# Editing a nanobody against MraZ

A tryptophan, with its broad indole ring, sits on a helix of the transcriptional regulator MraZ from Burkholderia orbicola. The site around it mixes aromatic, aliphatic and charged side chains.

Target sequence: MFQGASALTLDAKGRMSVPSRYREALQGQAEGRVTVTKHPDGCLLLFPRPEWEVFRAKIAALPMDAHWWRRIFLGNAMDVDLDSAGRILVSPELRMAAGLEKEVMLLGMGSHFELWDSQTYNAKEQAAMAQGMPDALKNFTF

Starting nanobody: QVQLVESGGGLVQAGGSLRLSCAASGFTFSLFIMNWFRRAPGKEREFVAAILWSVGNTFYTDSVQGRFTISRDHAKNTVSLQMNSLRPEDTAVYYCAALDLFALDDGTYWGQGTRVTVSA

Predicted starting complex, target first:
Amino acid sequence: MFQGASALTLDAKGRMSVPSRYREALQGQAEGRVTVTKHPDGCLLLFPRPEWEVFRAKIAALPMDAHWWRRIFLGNAMDVDLDSAGRILVSPELRMAAGLEKEVMLLGMGSHFELWDSQTYNAKEQAAMAQGMPDALKNFTF
Amino acid sequence: QVQLVESGGGLVQAGGSLRLSCAASGFTFSLFIMNWFRRAPGKEREFVAAILWSVGNTFYTDSVQGRFTISRDHAKNTVSLQMNSLRPEDTAVYYCAALDLFALDDGTYWGQGTRVTVSA
């Protein structure tokens, strides 16, 4: 289970060092194999390969003519592996699609990760906080 | 836990219109596809329409294209299906369904359904 935010940088080739706390889990759960694809919200999704296969099966099994969803998730998917230095390579196409500059934010999302441009993430986080509490949380009391 | 409650079903004459509504609660963290399915008597449940909750892209089965419109309202946590030019073949129980693409299980949540009957 992956959780927490990590501020990272991409090198000139588009590689990022996966935080060491995640490398052991990725090696143990997925033999260092990762799949990267687009997220409709403007970040990238990073899956350990076994979790990618679950997600891919859901996309393939969608009960509708889901050509758009197959294009977004499957058509942009790239299989990558951790290298010997614990880095993964994000292709130029995927970096462009997510607007990734040098500074990025990697979010652990339970079974997968989101990879955001740091400036974009900070802007969206501030905008979301300004929207106020969702209705379900307004009924929560201490 | 996600709970879905449909409303708006009823009896209508062919050529008429109905608007179905689906109220969602417990909806919290994931990329959801909100759906309408229907089950006609003696048939298997079939896909009708879908909308991606966050971005609003829509999809329809061929037989309803141009007649049905799916929409969502983030403030009310509702999904609606406007059904125009109804035909007797549209007679079915209509189900709202939420699909959580990131759930560790199958990630599908179903409402109880609302009956639509289209008379000739």
């Amino acid at each position: 289970m992956f959780q927490g935010a990590s501020a990272l940088t991409l090198d000139a080739k588009g590689r990022m060092s996966v935080p060491s706390r995640y490398r052991e889990a990725l090696q143990g759960q997925a033999e260092g194999r990762v799949t990267v694809t687009k997220h409709p919200d403007g970040c990238l999704l990073l899956f350990p390969r076994p979790e990618w296969e679950v997600f891919r099966a859901k996309i393939a099994a969608l009960p509708m003519d889901a050509h758009w969803w197959r294009r977004i998730f499957l058509g942009n998917a790239m299989d990558v592996d951790l290298d010997s230095a614990g880095r993964i390579l994000v292709s130029p196409e995927l970096r462009m699609a997510a607007g990734l500059e040098k500074e990025v934010m990697l979010l652990g999302m339970g079974s997968h990760f989101e990879l955001w441009d740091s400036q974009t993430y900070n802007a969206k986080e501030q905008a979301a906080m300004a929207q106020g509490m969702p209705d379900a949380l307004k009924n929560f009391t201490f | 836990q996600v709970q879905l409650v449909e409303s708006g079903g009823g009896l209508v004459q062919a050529g008429g219109s109905l608007r179905l509504s689906c109220a969602a609660s417990g909806f919290t963290f994931s990329l959801f596809i909100m759906n309408w399915f229907r089950r006609a008597p003696g048939k298997e449940r079939e896909f009708v329409a879908a909308i991606l909750w966050s971005v609003g892209n829509t999809f329809y089965t061929d037989s309803v294209q141009g007649r049905f419109t799916i929409s969502r309202d983030h403030a009310k946590n509702t999904v609606s299906l406007q059904m125009n030019s109804l035909r007797p073949e549209d007679t079915a129980v209509y189900y709202c369904a939420a699909l959580d693409l990131f759930a560790l299980d199958d990630g599908t949540y179903w409402g109880q359904g609302t009956r639509v009957t289209v008379s000739a």

Structures and outcomes alike are computed, not measured, with each effect reflecting how a model rates the predicted interface. Numbering runs sequentially along each chain, without an antibody scheme. Every trial edits the incumbent, the best binder so far, in its binding loops (CDR1, CDR2 and CDR3).

## Trial 1: aspartate in place of Asn57, leucine in place of Phe102

Q: The starting binder has no reliable pose, so its contacts are unknown. What follows from adding charge to CDR2 and removing a ring from CDR3?

A: Predicted affinity rises sharply, and both edits enter the incumbent. Asp57 lies against target Trp69, while Leu102 meets target Phe47, Phe55 and His112. Covering these aromatic surfaces plausibly settles the pose, though neither edit is tested alone.

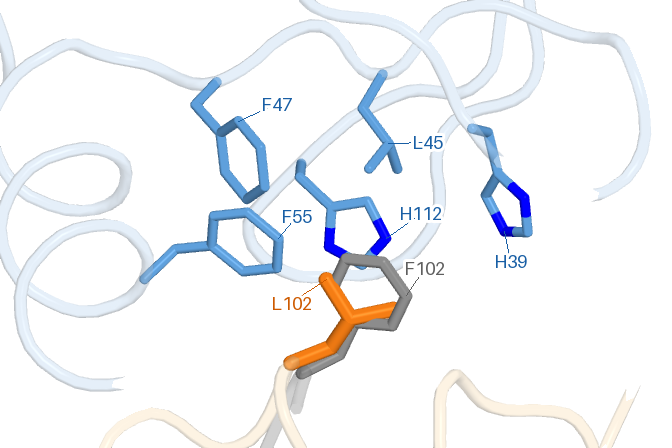
Leucine (new, orange) in place of Phe102 (old, gray), with target His39, Leu45, Phe47, Phe55 and His112 (blue). Only one of the repeated predictions is pictured each time, with dashes for its possible hydrogen bonds; the description keeps to bonds found in a majority of the models.

## Trial 2: leucine in place of Phe59, asparagine in place of Leu101

Q: CDR2's Phe59 covers target Met64, Asp65, Ala66 and Trp69, and CDR3's Leu101 touches target Phe55 and Ile59. How do their replacements fare?

A: Predicted affinity falls steeply, and no reliable pose remains. A polar amide probably suits Leu101's greasy surroundings poorly, although the other edit may contribute.

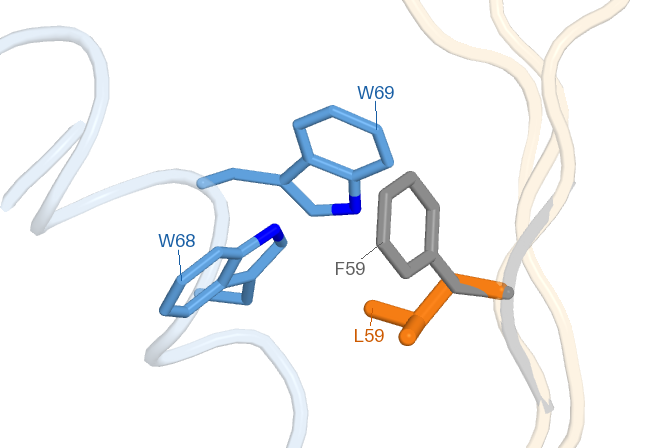
Leucine in place of Phe59, with target Trp68 and Trp69 and the old binder overlaid on the new pose.

## Trial 3: aspartate in place of Phe29, glutamine in place of Leu101

Q: CDR1's Phe29 has no lasting contact, whereas Leu101 rests on target Phe55 and Ile59. What if both turn polar?

A: A large fall in predicted affinity follows, leaving the pose uncertain. Two polar replacements at binder position 101 now suggest that it needs a hydrophobic side chain.

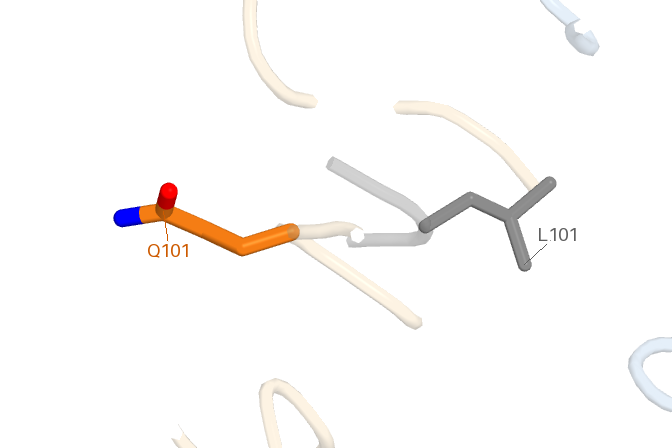
Glutamine in place of Leu101, with the old binder overlaid on the new pose and no target residue near enough to draw.

## Trial 4: glycine in place of Phe29, leucine in place of Met34

Q: Neither CDR1 residue steadily touches the target. Does changing them matter?

A: Predicted affinity holds about level, so the incumbent stays. Neither new residue makes steady contact, and gains elsewhere, including a hydrogen bond from binder Ser30 to target His39, bring no evident benefit.

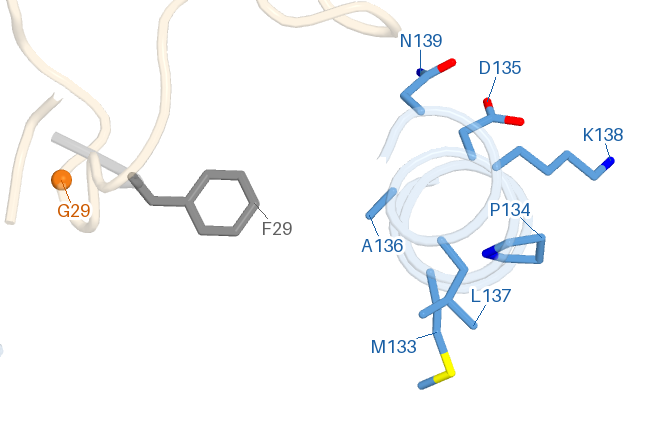
Glycine in place of Phe29, with target Met133 through Asn139.

## Trial 5: aspartate in place of Phe29, asparagine in place of Asp57

Q: Phe29 lacks a steady partner, and Asp57 leans on target Trp69. What does moving the negative charge to CDR1 do?

A: Predicted affinity barely moves, and the incumbent stands. Asn57 still meets target Trp69, so charge seems dispensable there. Asp29 appears tolerated despite nearing the like charge of target Glu114.

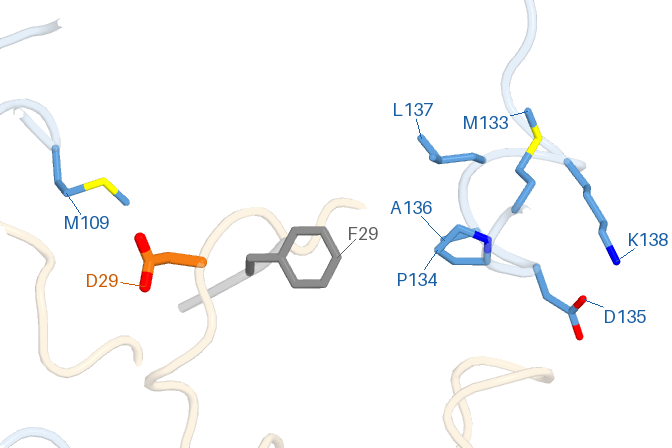
Aspartate in place of Phe29, with target Met109 and Met133 through Lys138.

## Trial 6: isoleucine in place of Asp57, tryptophan in place of Leu101

Q: Asp57 touches target Trp69, and Leu101 target Phe55 and Ile59. How does more hydrophobic bulk fare?

A: Predicted affinity falls sharply, with no dependable pose. The indole may be too large for leucine's space, though Ile57 could share the blame.

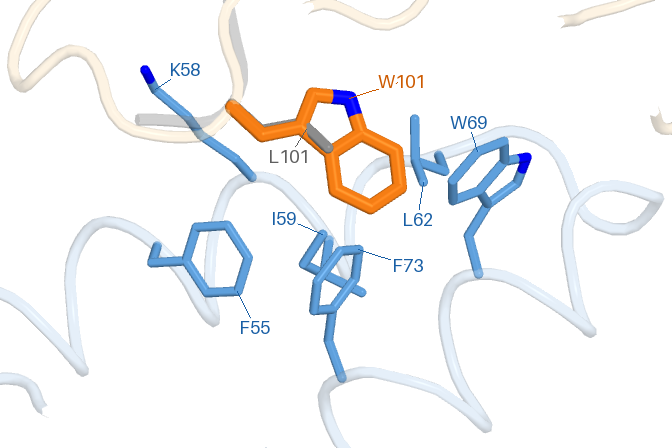
Tryptophan in place of Leu101, with target Phe55, Lys58, Ile59, Leu62, Trp69 and Phe73.

## Trial 7: isoleucine in place of Thr28, asparagine in place of Ala103

Q: CDR1's Thr28 has no steady contact, while CDR3's Ala103 makes a backbone hydrogen bond to target Lys58. What do larger side chains do?

A: Predicted affinity is essentially unchanged, and neither edit is kept. The pose shifts, and Ile28 grazes target Lys138. Asn103 retains the bond, presumably because a backbone interaction asks little of the side chain.

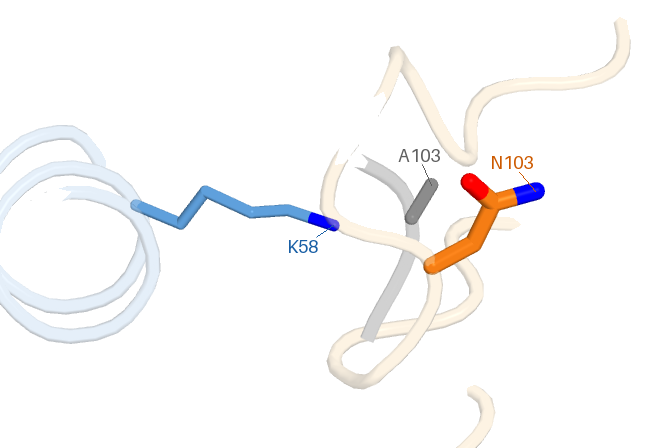
Asparagine in place of Ala103, with target Lys58.

## Trial 8: aspartate in place of Phe29, serine in place of Asp57

Q: Phe29 makes no lasting contact, and Asp57 sits against target Trp69. What comes of this pairing?

A: Predicted affinity falls. Ser57 still touches target Trp69, but binder Leu52 loses target Pro40. Only position 57 differs from trial 5, so serine seems a poorer fit than asparagine, perhaps because it is shorter.

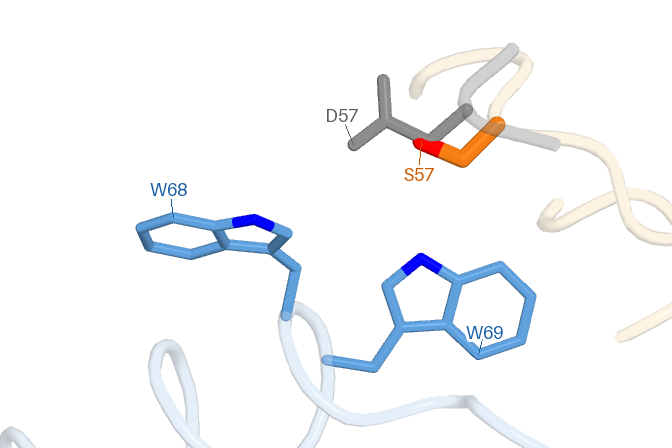
Serine in place of Asp57, with target Trp68 and Trp69.

## Trial 9: tryptophan in place of Ile33, phenylalanine in place of Asp105

Q: CDR1's Ile33 contacts target Leu62 and Trp69, and CDR3's Asp105 has a backbone hydrogen bond to target Lys58. What if both become aromatic?

A: The fall in predicted affinity is large, and the binder cannot be placed reliably. Crowding at position 33 or loss of an acid near the target lysine could be responsible.

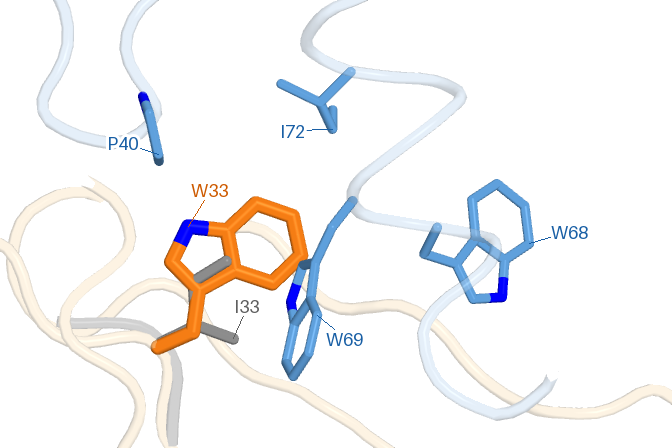
Tryptophan in place of Ile33, with target Pro40, Trp68, Trp69 and Ile72 and the old binder overlaid on the new pose.

## Trial 10: serine in place of Phe29, phenylalanine in place of Leu102

Q: Phe29 has no steady partner, and Leu102 nestles against target Phe47, Phe55 and His112. What if CDR1 loses a ring as CDR3 regains one?

A: Here predicted affinity falls. Phe102 adds target Leu45 and a backbone hydrogen bond to target Ser111, while Ser29 brushes target Leu137 and Phe140. However, binder Leu31 loses target Pro40 and Phe73, and binder Ile33 loses target Trp69. These losses may outweigh the gains, and either edit could cause them.

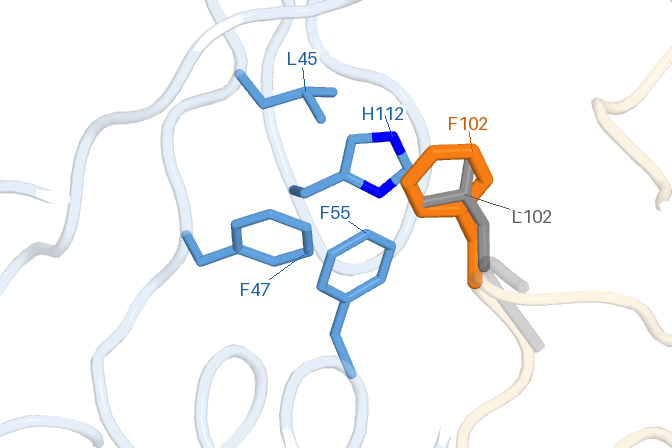
Phenylalanine in place of Leu102, with target Leu45, Phe47, Phe55 and His112.

## Trial 11: aspartate in place of Leu31, tyrosine in place of Asp100

Q: CDR1's Leu31 touches target His39, Pro40, Phe55 and Phe73, and CDR3's Asp100 forms a backbone hydrogen bond to target Lys58. How do the replacements compare?

A: Predicted affinity falls heavily, and no trustworthy pose emerges. Burying a carboxylate in Leu31's largely nonpolar niche is probably costly, though the tyrosine's effect cannot be separated.

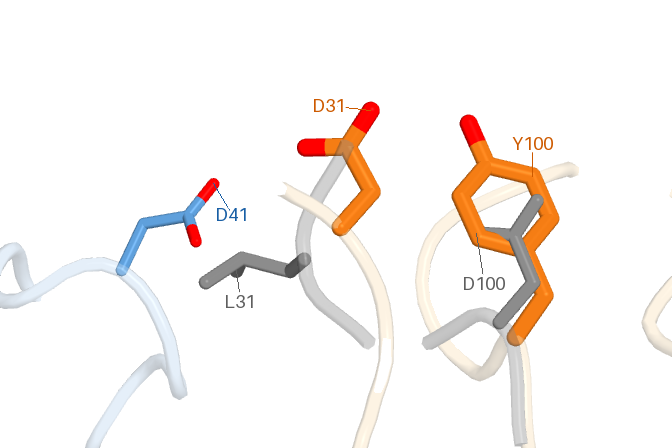
Aspartate in place of Leu31 and tyrosine in place of Asp100, with target Asp41 and the old binder overlaid on the new pose.

## Trial 12: methionine in place of Phe29, tyrosine in place of Ile33

Q: Phe29 lacks lasting contacts, while Ile33 lies against target Leu62 and Trp69. What does relocating a ring within CDR1 do?

A: It brings a steep fall in predicted affinity and an unresolved pose. Since position 29 tolerates other changes, the likelier cause is too much bulk at position 33, echoing trial 9.

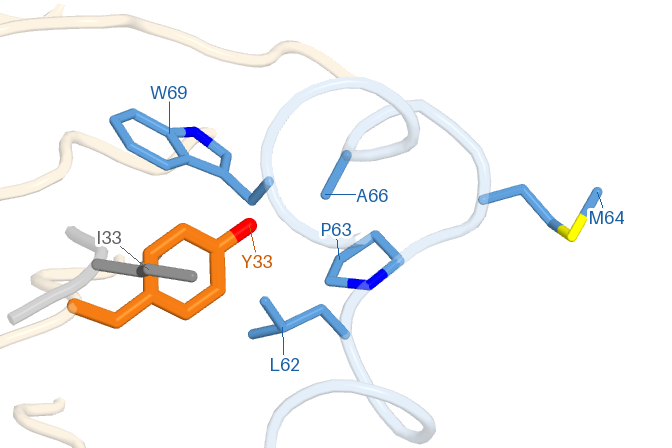
Tyrosine in place of Ile33, with target Leu62, Pro63, Met64, Ala66 and Trp69.

## Trial 13: leucine in place of Phe29, tyrosine in place of Ser54

Q: Phe29 has no regular partner, and CDR2's Ser54 hydrogen-bonds to target Asp41. What is the result?

A: Predicted affinity falls sharply, without a credible pose. Tyrosine also has a hydroxyl but carries it much farther out, so it probably cannot reproduce serine's close approach to the carboxylate.

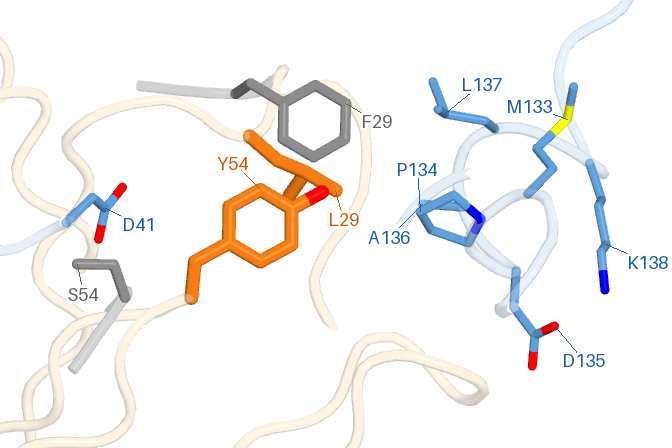
Leucine in place of Phe29 and tyrosine in place of Ser54, with target Asp41 and Met133 through Lys138.

## Trial 14: isoleucine in place of Val55, asparagine in place of Asp57

Q: In CDR2, Val55 rests on target Pro40 and Asp57 on target Trp69. What do an extra carbon and a lost charge do?

A: Predicted affinity stays about the same, and the incumbent remains. Both new residues keep those partners, likely because their shapes resemble the originals.

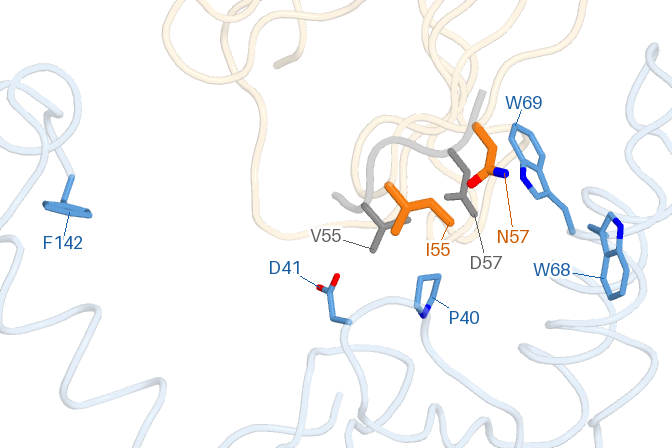
Isoleucine in place of Val55 and asparagine in place of Asp57, with target Pro40, Asp41, Trp68, Trp69 and Phe142.

## Trial 15: aspartate in place of Phe29, serine in place of Ile33

Q: Phe29 makes no steady contact, and Ile33 meets target Leu62 and Trp69. How do smaller, polar residues fare?

A: Predicted affinity falls a long way. Ser33 only skims target Met64 and Trp69, and CDR2 loses contacts with target Pro40 and Trp69. Asp29 is tolerated in trial 5, which points to serine. With the aromatic results, this suggests position 33 needs a medium-sized hydrophobic residue.

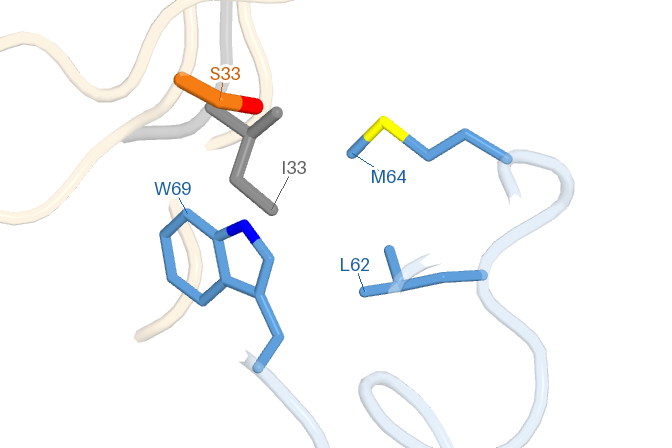
Serine in place of Ile33, with target Leu62, Met64 and Trp69.

## Trial 16: threonine in place of Leu31, phenylalanine in place of Leu52

Q: Leu31 contacts target His39, Pro40, Phe55 and Phe73, while CDR2's Leu52 bridges target Pro40 and Trp69. What if one shrinks and the other grows?

A: A sharp fall in predicted affinity leaves no dependable pose. Threonine may underfill its niche, phenylalanine may crowd its neighbours, or both.

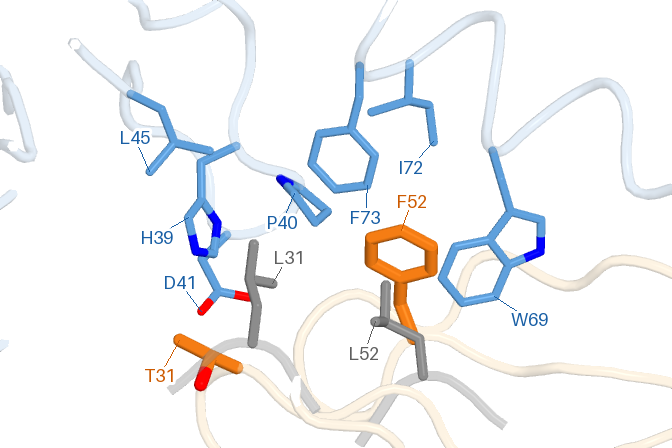
Phenylalanine in place of Leu52 and threonine in place of Leu31, with target residues including His39, Pro40, Trp69 and Phe73.

## Trial 17: glutamine in place of Phe29, valine in place of Phe59

Q: Phe29 lacks a steady partner, whereas Phe59 spans target Met64, Asp65, Ala66 and Trp69. What does removing both rings do?

A: Predicted affinity rises greatly, and the incumbent takes both edits. Val59 touches target Met64 and Trp69, while Gln29 has no lasting contact. The contacts do not explain the gain. Compact valine might let the binder seat better, but neither edit is isolated.

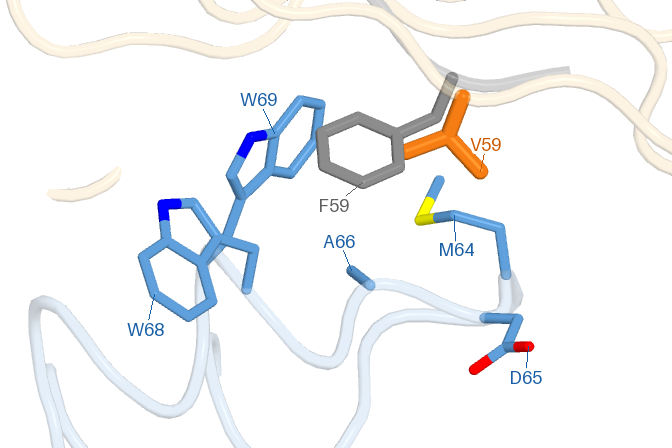
Valine in place of Phe59, with target Met64, Asp65, Ala66, Trp68 and Trp69.

## Trial 18: phenylalanine in place of Leu102, methionine in place of Leu104

Q: In CDR3, Leu102 meets target Phe47, Phe55 and His112, and Leu104 touches target Ser111. What does longer reach do?

A: Predicted affinity rises, and both edits join the incumbent. Phe102 adds target Leu45, Met104 moves onto target Glu51 and Val54, and binder Leu101 gains target Lys58. Broader packing plausibly helps, but Phe102 accompanies a fall in trial 10, so its value may depend on the other residues present.

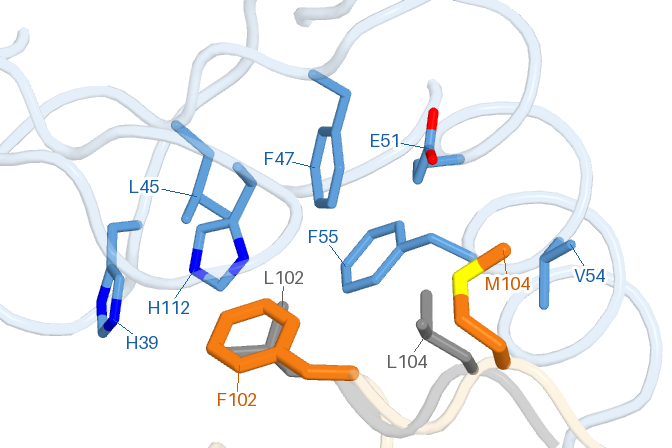
Phenylalanine in place of Leu102 and methionine in place of Leu104, with target residues including Leu45, Phe47, Glu51, Val54 and Phe55.

## Trial 19: tryptophan in place of Met34, tyrosine in place of Asp105

Q: Met34 has no steady contact, and Asp105 makes a backbone hydrogen bond to target Lys58. How do rings fare here?

A: Predicted affinity falls. Tyr105 keeps the bond and Trp34 finds no steady partner, but binder Asp57 loses a hydrogen bond to target Trp69, and binder Leu101 loses target Lys58. Removing charge near that lysine, or adding bulk beneath CDR1, may be the cause.

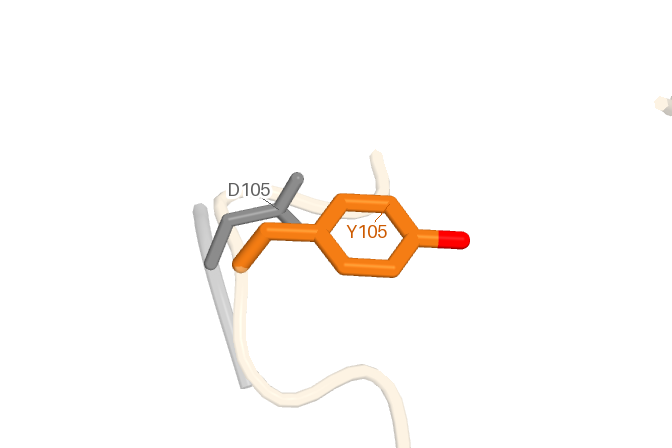
Tyrosine in place of Asp105, with no target residue near enough to draw.

## What MraZ wants from a binder

The best design comes from trial 18, with predicted affinity far above the start. It carries Gln29, Asp57, Val59 and Met104, and position 102 is back to its original phenylalanine.

Final sequence: QVQLVESGGGLVQAGGSLRLSCAASGFTQSLFIMNWFRRAPGKEREFVAAILWSVGDTVYTDSVQGRFTISRDHAKNTVSLQMNSLRPEDTAVYYCAALDLFAMDDGTYWGQGTRVTVSA

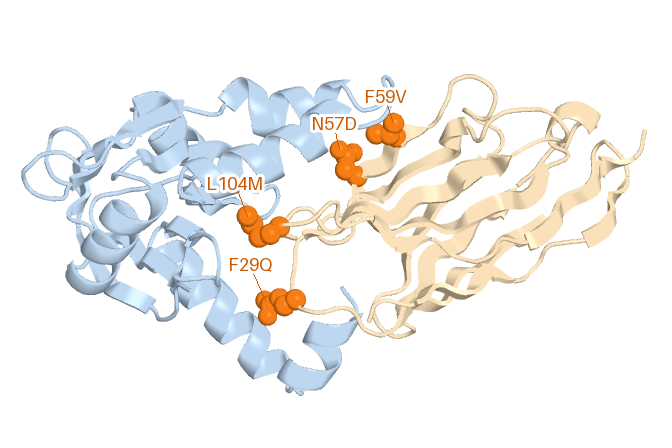
The whole final complex, with the target pale blue, the binder pale orange and side chains that differ from the start as orange spheres.

The predictions favor moderately sized aliphatic side chains around target Trp69 and Pro40, supplied by binder Leu31, Ile33, Leu52, Val55 and Val59. Beside them, they favor aspartate or asparagine at binder position 57 and a small hydrogen-bond donor, Ser54, facing target Asp41.

In CDR3, they favor Leu101 against target Phe55 and Ile59, and Phe102 among the target's aromatic rings together with Met104 against target Glu51 and Val54. Binder Asp100, Ala103 and Asp105 hold target Lys58 through backbone hydrogen bonds, and the two acids seem worth keeping.

Binder position 29 accepts varied chemistry. The predictions argue against polar residues at binder positions 31, 33 and 101, and against large rings at 33, 52, 54, 100, 101 and 105, although each warning rests on paired edits.